# Redesigning a nanobody against a KTSC domain-containing protein

The surface covered by the binder joins an N-terminal strand to a neighbouring helical face, where hydrophobic and charged side chains lie close together. It belongs to a KTSC domain-containing protein from the Rhizobium/Agrobacterium group, and the binder is a 124-residue nanobody. All structures here are models, and all binding outcomes are predicted from them rather than measured.

Target sequence, possibly one domain of the protein: MTIRVELRSKLVEAASYEDAAQLMRVYLTNGQMRDYVEVPRTVFEQLVGARSAGHYFMEHIRGRFRHPD

Starting nanobody: QVQLVESGGGSVQAGGSLRLSCAASGSTSSLPSMAWFRQAPGKGREGVAVIGSKKLYNDAVKGRFTISQDNAKNTLYLQMNSLKPEDTAMYYCAATTKSLFLLDLLFDSRADYWGQGTQVTVSS

Co-folded model of the target and the binder:
């Protein structure tokens, strides 16, 4: 099961999370899509609940998790 | 202390629409989150949508289903459009007294209260 949330921040349009695979997909406002593996559910929860999803993405997700091989 | 009763299920052809309702009674002022779940034959129960501080949707129904509520009547709704045979399932209303765990509610079915369900059948 995959959950999708619209964040509609300046940098991050949306994100989705597949809990069983620990896979997060981030949809950027420039049309790019970034996949991250081994992402704990708590990280997705924090992104969804962040005051600034774009700031949270830049500080805690980008460069902190691997892309799929 | 909370009773949830679903209604609005039925049979419809693919492409059709249904609107599910869930009437909540009892001590309903303390329900920060409510959700819809479904269980298809031979499958586990899966989250469909939750409403709380945000609305979250199963990606399989995003853009077709809309969760909403009428706080004046303590009623939760699920508007289901563009129905597909794969949407055939028993649909359950659920509620939690804890607002901080929307993802736990959907992924782990961690609700405090559950309805008895209403059947939705979509034929091709």
């Amino acid at each position: 099961m995959t959950i999708r949330v619209e964040l509609r921040s300046k940098l991050v349009e949306a994100a989705s999370y597949e809990d069983a695979a620990q896979l997060m997909r981030v949809y950027l406002t420039n049309g790019q899509m970034r996949d991250y593996v081994e992402v704990p559910r708590t990280v997705f929860e924090q992104l969804v609940g962040a005051r600034s999803a774009g700031h949270y993405f830049m500080e805690h997700i980008r460069g902190r998790f691997r892309h799929p091989d | 202390q909370v009773q949830l009763v679903e209604s609005g299920g039925g049979s419809v052809q693919a492409g059709g629409s249904l609107r599910l309702s869930c009437a909540a009674s009892g001590s309903t002022s303390s329900l920060p989150s409510m959700a819809w779940f479904r269980q298809a034959p031979g499958k586990g129960r899966e989250g469909v949508a939750v409403i709380g501080s945000k609305k979250l949707y199963n990606d399989a129904v995003k853009g077709r289903f809309t969760i909403s509520q009428d706080n004046a009547k303590n009623t939760l709704y699920l508007q289901m459009n563009s129905l597909k045979p794969e949407d055939t399932a028993m649909y359950y209303c659920a509620a939690t007294t804890k607002s901080l765990f929307l993802l736990d509610l959907l992924f782990d079915s961690r609700a405090d209260y559950w309805g008895q369900g209403t059947q939705v059948t979509v034929s091709s």

Numbering is sequential along each chain and follows no antibody scheme. Initially, the nanobody's CDR2 loop pairs its backbone with target Thr2 and Arg4, while CDR3 covers target Ile3, Arg41, Phe44 and Glu45. Each candidate mutates the working design, the best nanobody so far, and is compared with it.

## F101V

As a variant of the working design, F101V is predicted to be an equally effective binder. Phe101 in CDR3 only grazes target Glu45, whereas the smaller valine rests against it. Binder Lys54 also gains a hydrogen bond to the backbone of target Val48. These changes bring no clear advantage, and Phe101 stays.

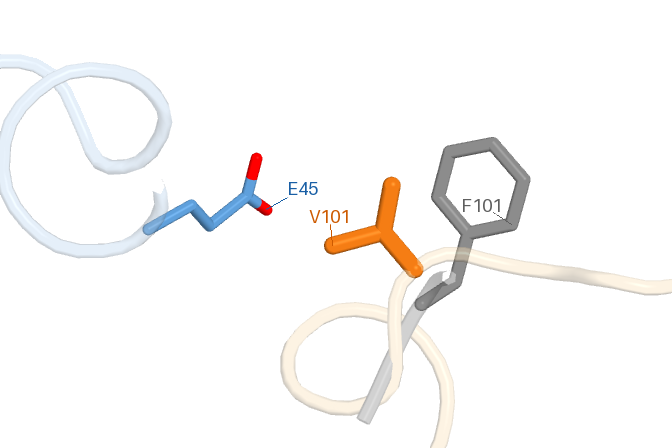
F101V beside target Glu45, with the old side chain gray, the new one orange and target residues blue. Each close-up shows one of several predicted models, with close polar atoms joined by dashes; the text counts only contacts that most of the models share.

## D108W

Given D108W, the candidate is expected to fall short of the working design. Asp108 in CDR3 forms a salt bridge with target Arg41, although it also lies near the like charge of target Asp19. The tryptophan variant cannot be placed reliably, plausibly because a bulky neutral ring replaces that charge partner. Asp108 is retained.

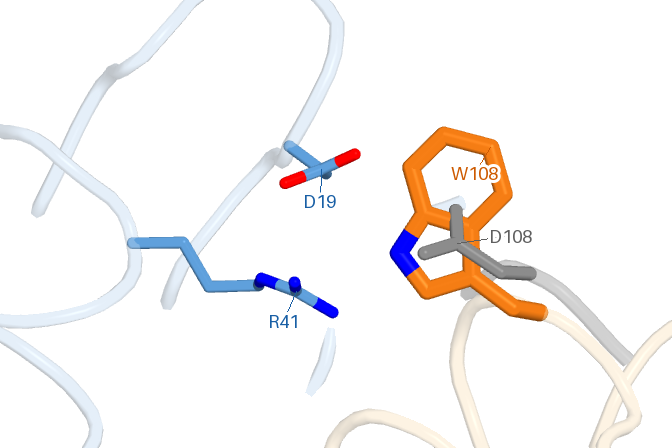
D108W with target Asp19 and Arg41.

## F101I

F101I has a neutral influence on predicted binding. Like phenylalanine, isoleucine scarcely reaches target Glu45. The backbone of binder Leu102 gains a hydrogen bond to Glu45, while CDR2 loses contacts with target Arg4 and Val5. The mutation is not adopted, and position 101 appears indifferent among the hydrophobic residues tried.

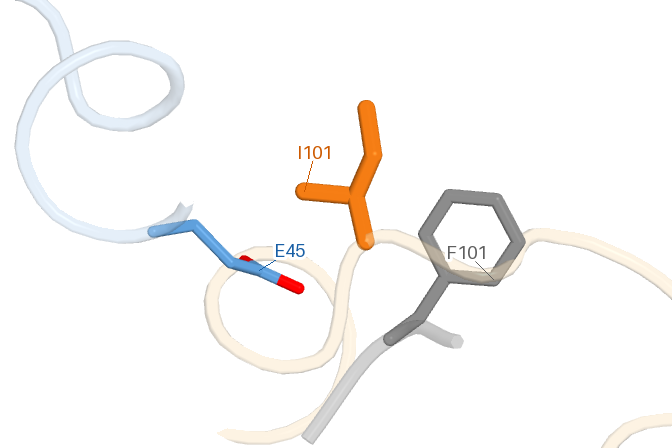
F101I near target Glu45.

## F107H

If F107H is made, binding is likely to be comparable. Phe107 in CDR3 lies against target Met1, Ile3, Tyr17, Asp19 and Arg41, but the more polar histidine keeps only Met1. Binder Asp108 loses both its salt bridge and its unfavorable proximity to target Asp19, while binder Lys54 bonds to the target Val48 backbone. The contacts do not readily explain why so much loss is tolerated. Phe107 remains.

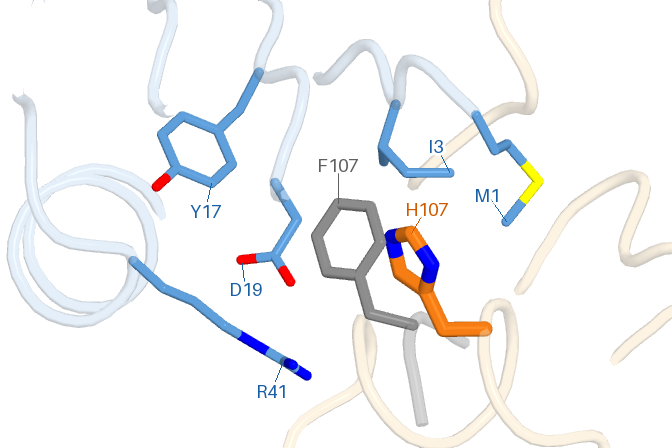
F107H among target Met1, Ile3, Tyr17, Asp19 and Arg41.

## D59P

Carrying D59P, the nanobody is predicted to bind far worse than the working design. Asp59 in CDR2 makes a backbone-to-backbone hydrogen bond with target Thr2. Proline has no amide hydrogen and restricts the chain, so it probably disrupts this pairing. No dependable complex emerges, and the candidate is dropped.

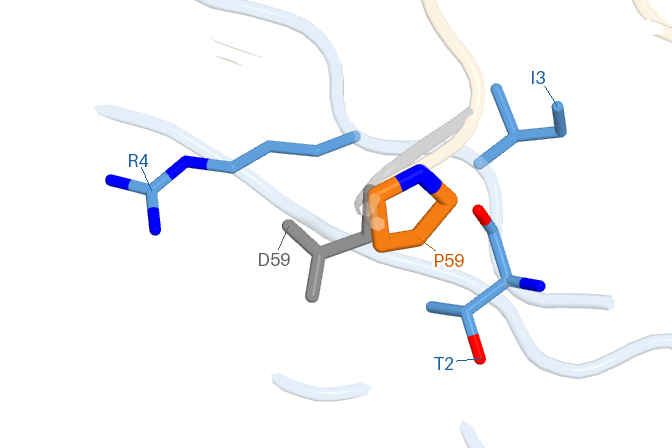
D59P laid onto the earlier design's pose, with target Thr2, Ile3 and Arg4.

## L56I

For L56I, the forecast is no real change in binding. Leucine and isoleucine at this CDR2 position both sit against target Ile3 and Val5. This hydrophobic stretch of strand seems to accept either branching pattern, and Leu56 stays.

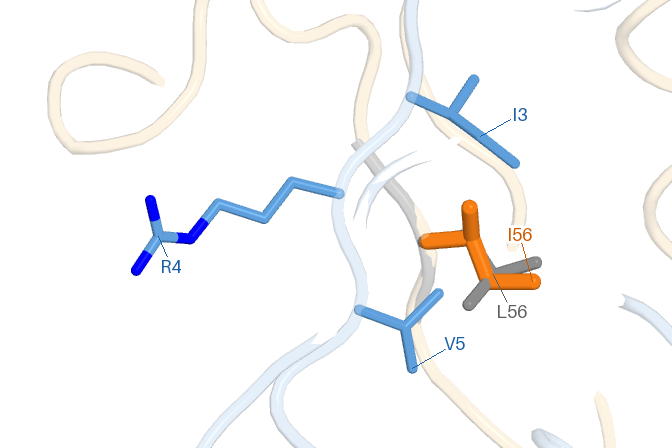
L56I against target Ile3, Arg4 and Val5.

## D104E

The D104E variant is predicted to be a stronger binder than the working design. Asp104 in CDR3 forms a salt bridge with target Arg41, which the longer glutamate only brushes. Binder framework residue Lys62 also leaves target Glu6 and approaches the like charge of target Arg4. These contacts do not account for the gain, but D104E is carried forward.

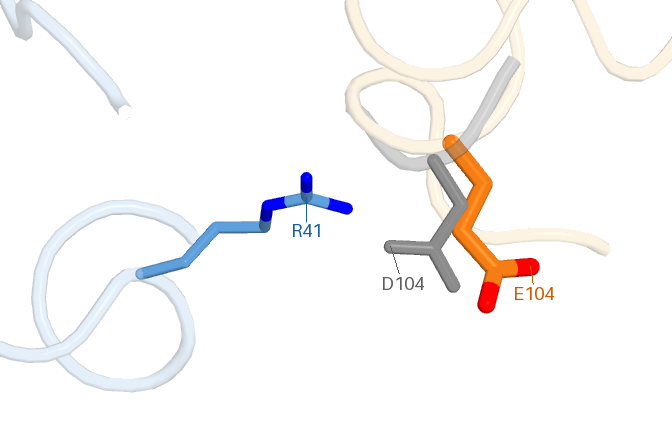
D104E near target Arg41.

## L106W

Given L106W, the candidate is expected to fall far short of the working design. Leu106 in CDR3 makes a hydrophobic contact with target Ile3. With tryptophan, the models settle on no convincing arrangement, suggesting that the space is too tight for an indole ring. Leu106 is kept.

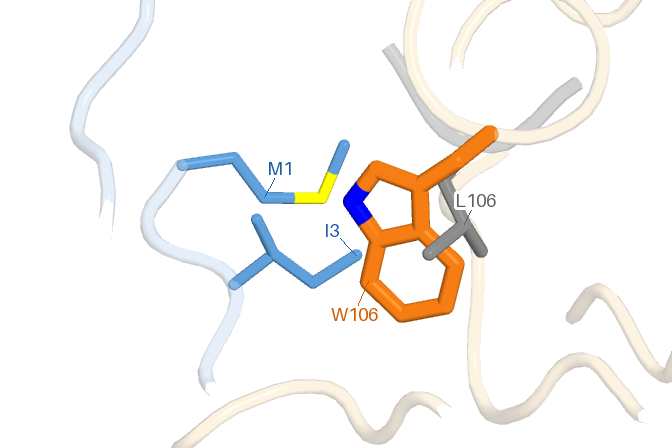
L106W with target Met1 and Ile3.

## D59S+D108R

D59S+D108R disfavors binding in the models. Binder Ser59 preserves the backbone pairing with target Thr2 and adds a hydrogen bond to that residue's backbone. Binder Arg108, however, replaces the salt bridge to target Arg41 with a meeting of positive charges. Repulsion is the likelier cause, though the mutations are not separated here. Neither is adopted.

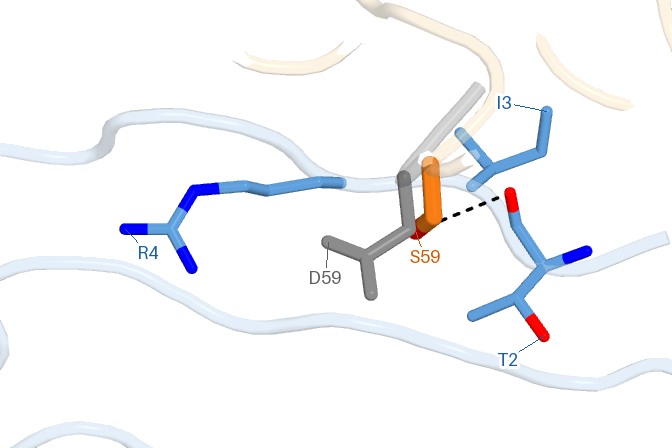
D59S beside target Thr2, Ile3 and Arg4.

## D108A

If D108A is made, binding is likely to be poorer. Alanine gives up the salt bridge with target Arg41 and makes no lasting contact of its own. Because it adds neither bulk nor positive charge, the loss of the carboxylate is a plausible common factor in the results at position 108, although F107H tolerates losing the bridge itself. Asp108 stays.

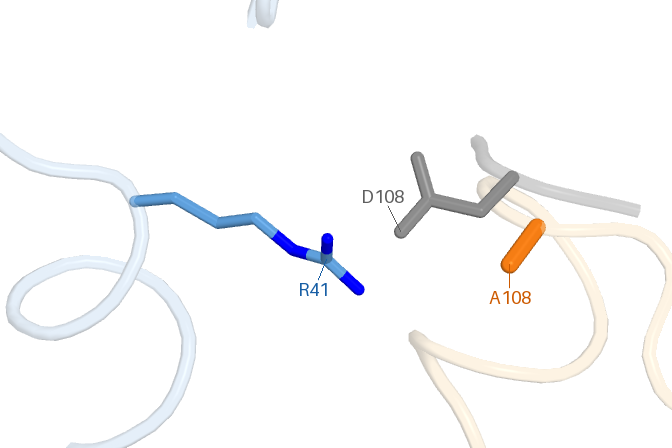
D108A near target Arg41.

## L103V

Carrying L103V, the nanobody is predicted to bind better than the working design. The shorter CDR3 side chain still lies against target Arg41, Phe44 and Glu45. Binder Lys54 gains contact with target Leu7 and a hydrogen bond to the target Val48 backbone, and binder Asp108 is no longer close to target Asp19. A smaller residue may let the loops seat more comfortably. L103V joins the working design.

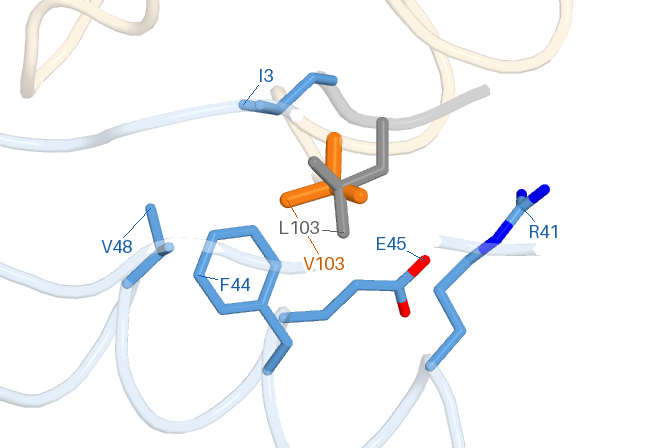
L103V with target Ile3, Arg41, Phe44, Glu45 and Val48.

## D59E

D59E likely leaves binding unchanged. Glutamate keeps the backbone bond and contact with target Thr2, and also reaches target Arg4. Alongside the proline result, this suggests that position 59 matters more for its backbone than for side-chain length. Asp59 is retained.

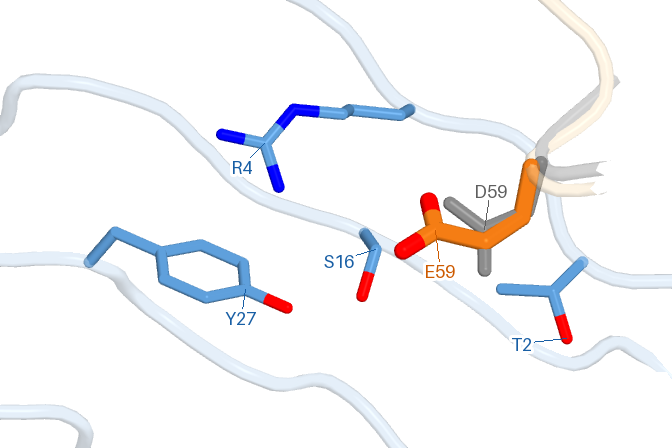
D59E with target Thr2, Arg4, Ser16 and Tyr27.

## K54G

As a variant of the working design, K54G is predicted to be a much weaker binder. Lys54 in CDR2 lies across target Val5, Leu7 and Val48 and hydrogen-bonds to the Val48 backbone. Glycine maintains none of this. Lysine probably suits the site because its aliphatic stem covers hydrophobic surface while its tip donates a hydrogen bond. The candidate is dropped.

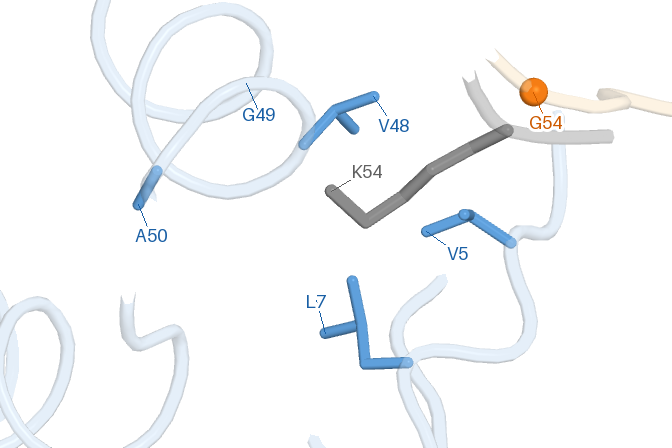
K54G with target Val5, Leu7, Val48, Gly49 and Ala50.

## Y57V+L100G

Given Y57V+L100G, the candidate is expected to surpass the working design. Valine, a good strand former, keeps the backbone bond from CDR2 position 57 to target Arg4. CDR3 position 100 has no persistent target contact as leucine or glycine. Nearby, binder Glu104 replaces Phe101 against target Glu45. An effect on loop shape is possible, but the contacts give no clear explanation and neither mutation can be credited alone. Both are carried forward.

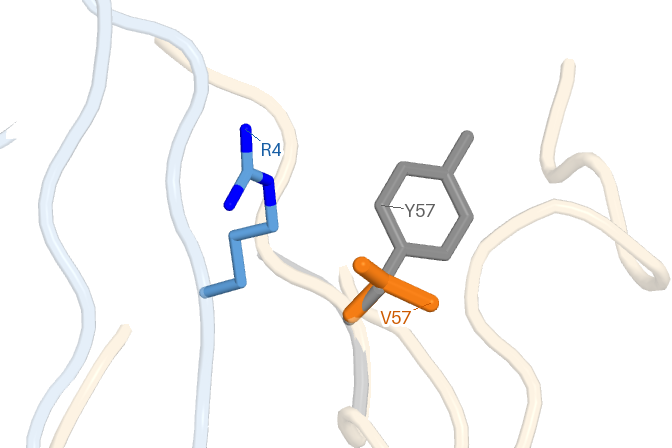
Y57V beside target Arg4.

## N58R+L102F+F107W

N58R+L102F+F107W strongly disfavors predicted binding. In the working design, Asn58 in CDR2 touches target Met1, Leu102 in CDR3 skims target Val48, and Phe107 fills the patch around target Ile3 and Arg41. All three replacements are larger, and the variant finds no reliable position on the target. Crowding is plausible but cannot be traced to any one mutation. None is kept.

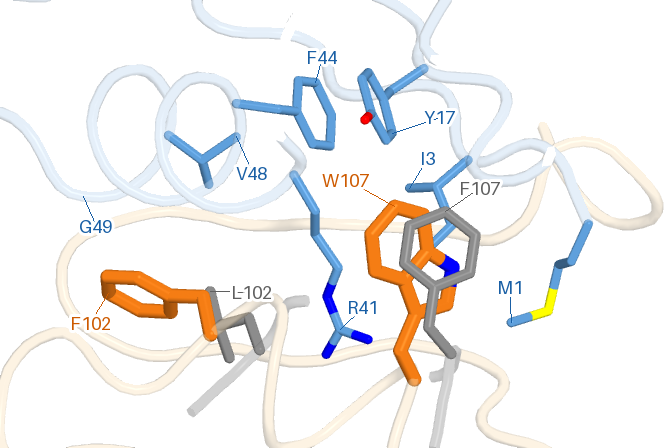
F107W and L102F with target residues including Met1, Ile3, Arg41, Phe44 and Val48.

## S109K

If S109K is made, binding is likely to be about the same. Neither serine nor lysine at this CDR3 position holds a contact with the target, so the added charge has no evident partner. Binder Leu56 loses its contact with target Val48 at no apparent cost. Ser109 remains.

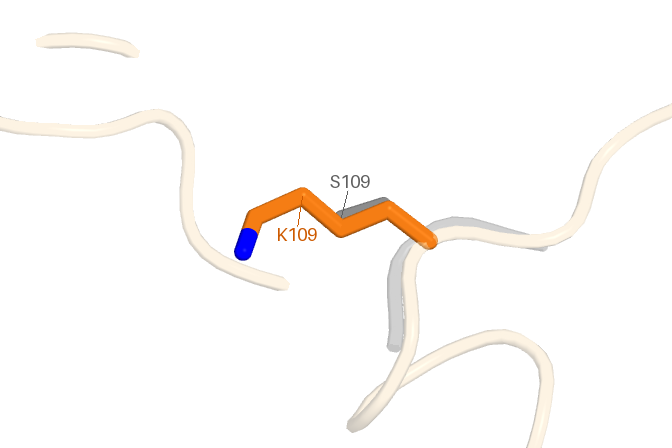
S109K, with no target residue close enough to be drawn.

## K54R+V103A+F107L

Carrying K54R+V103A+F107L, the nanobody is predicted to bind better than the working design. Binder Arg54 keeps lysine's contacts and extends its hydrogen bonding to the backbone of target Ala50. Binder Leu107 preserves the phenylalanine contacts except for target Tyr17.

Binder Ala103 covers less of the helix than valine but still meets target Phe44. The backbones of binder residues 102 to 104 now hydrogen-bond to target Glu45, and the like-charge encounter between Glu104 and Glu45 disappears. Smaller side chains may give the backbone access to this acid, although the individual contributions are unresolved. All three mutations are adopted.

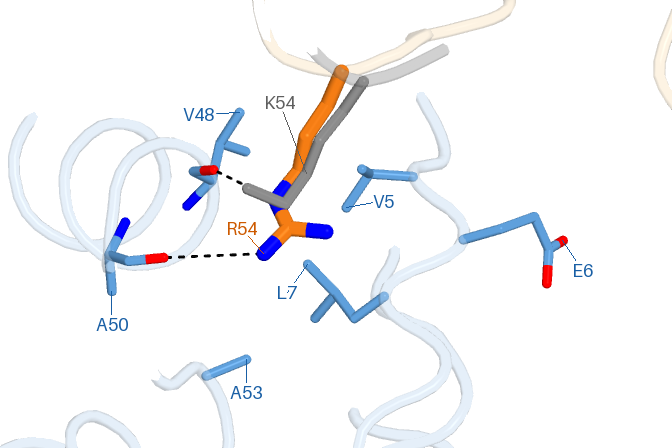
K54R with target residues including Val5, Leu7, Val48 and Ala50.

## R54W+L56D

The outlook for R54W+L56D is much worse binding. Binder Arg54 bonds to the backbones of target Val48 and Ala50, and binder Leu56 rests on target Val5 and Val48. Tryptophan lacks arginine's flexible reach, while aspartate brings a charge to a hydrophobic patch. Either could explain why no credible complex is obtained, and both are discarded.

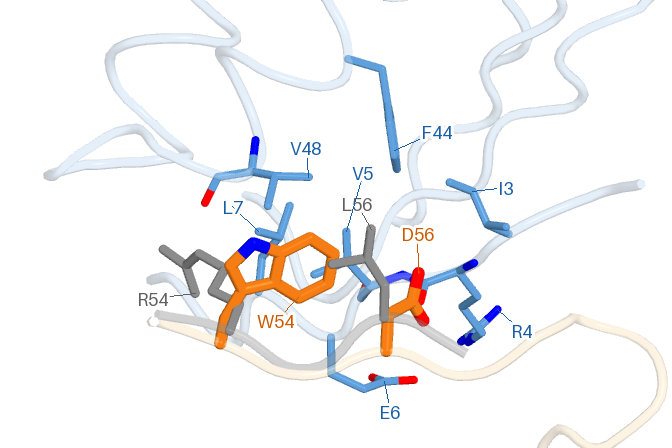
R54W+L56D laid onto the earlier design's pose, with target residues including Val5, Leu7, Phe44 and Val48.

## The resulting design

The best design overall is K54R+Y57V+L100G+L103A+D104E+F107L relative to the start. It is predicted to bind far better than the starting nanobody, and its interface is modelled with confidence.

Final sequence: QVQLVESGGGSVQAGGSLRLSCAASGSTSSLPSMAWFRQAPGKGREGVAVIGSRKLVNDAVKGRFTISQDNAKNTLYLQMNSLKPEDTAMYYCAATTKSGFLAELLLDSRADYWGQGTQVTVSS

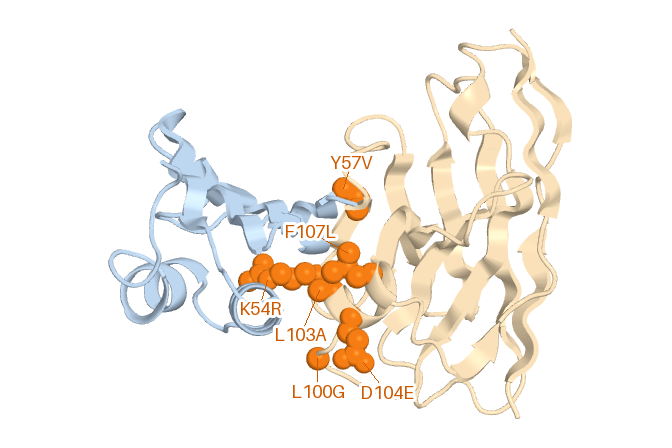
The whole final complex, with the target pale blue, the binder pale orange and the side chains that differ from the start as orange spheres.

## What the target wants from a binder

Along the target's strand, the predictions favor backbone pairing from binder positions 57 and 59 to target Arg4 and Thr2. They favor a long, flexible hydrogen-bond donor, lysine or arginine, at binder position 54, spanning target Val5, Leu7 and Val48. An aliphatic residue suits binder position 56 beside it.

In CDR3, the predictions favor a small hydrophobic residue at 103 against target Phe44, with the surrounding backbone free to bond to target Glu45. They also favor glutamate over aspartate at 104, leucine at 106 against target Ile3, and aspartate at 108 facing target Arg41. Binder position 107 needs no aromatic ring to cover the patch around target Met1 and Ile3, and positions 101 and 109 seem permissive.

The changes to avoid, on these predictions, are glycine at binder position 54, proline at 59, tryptophan at 106 and loss of the acid at 108. Added bulk at 54, 58, 102 or 107 and a charge at 56 are also suspect, although they are tested only in combination.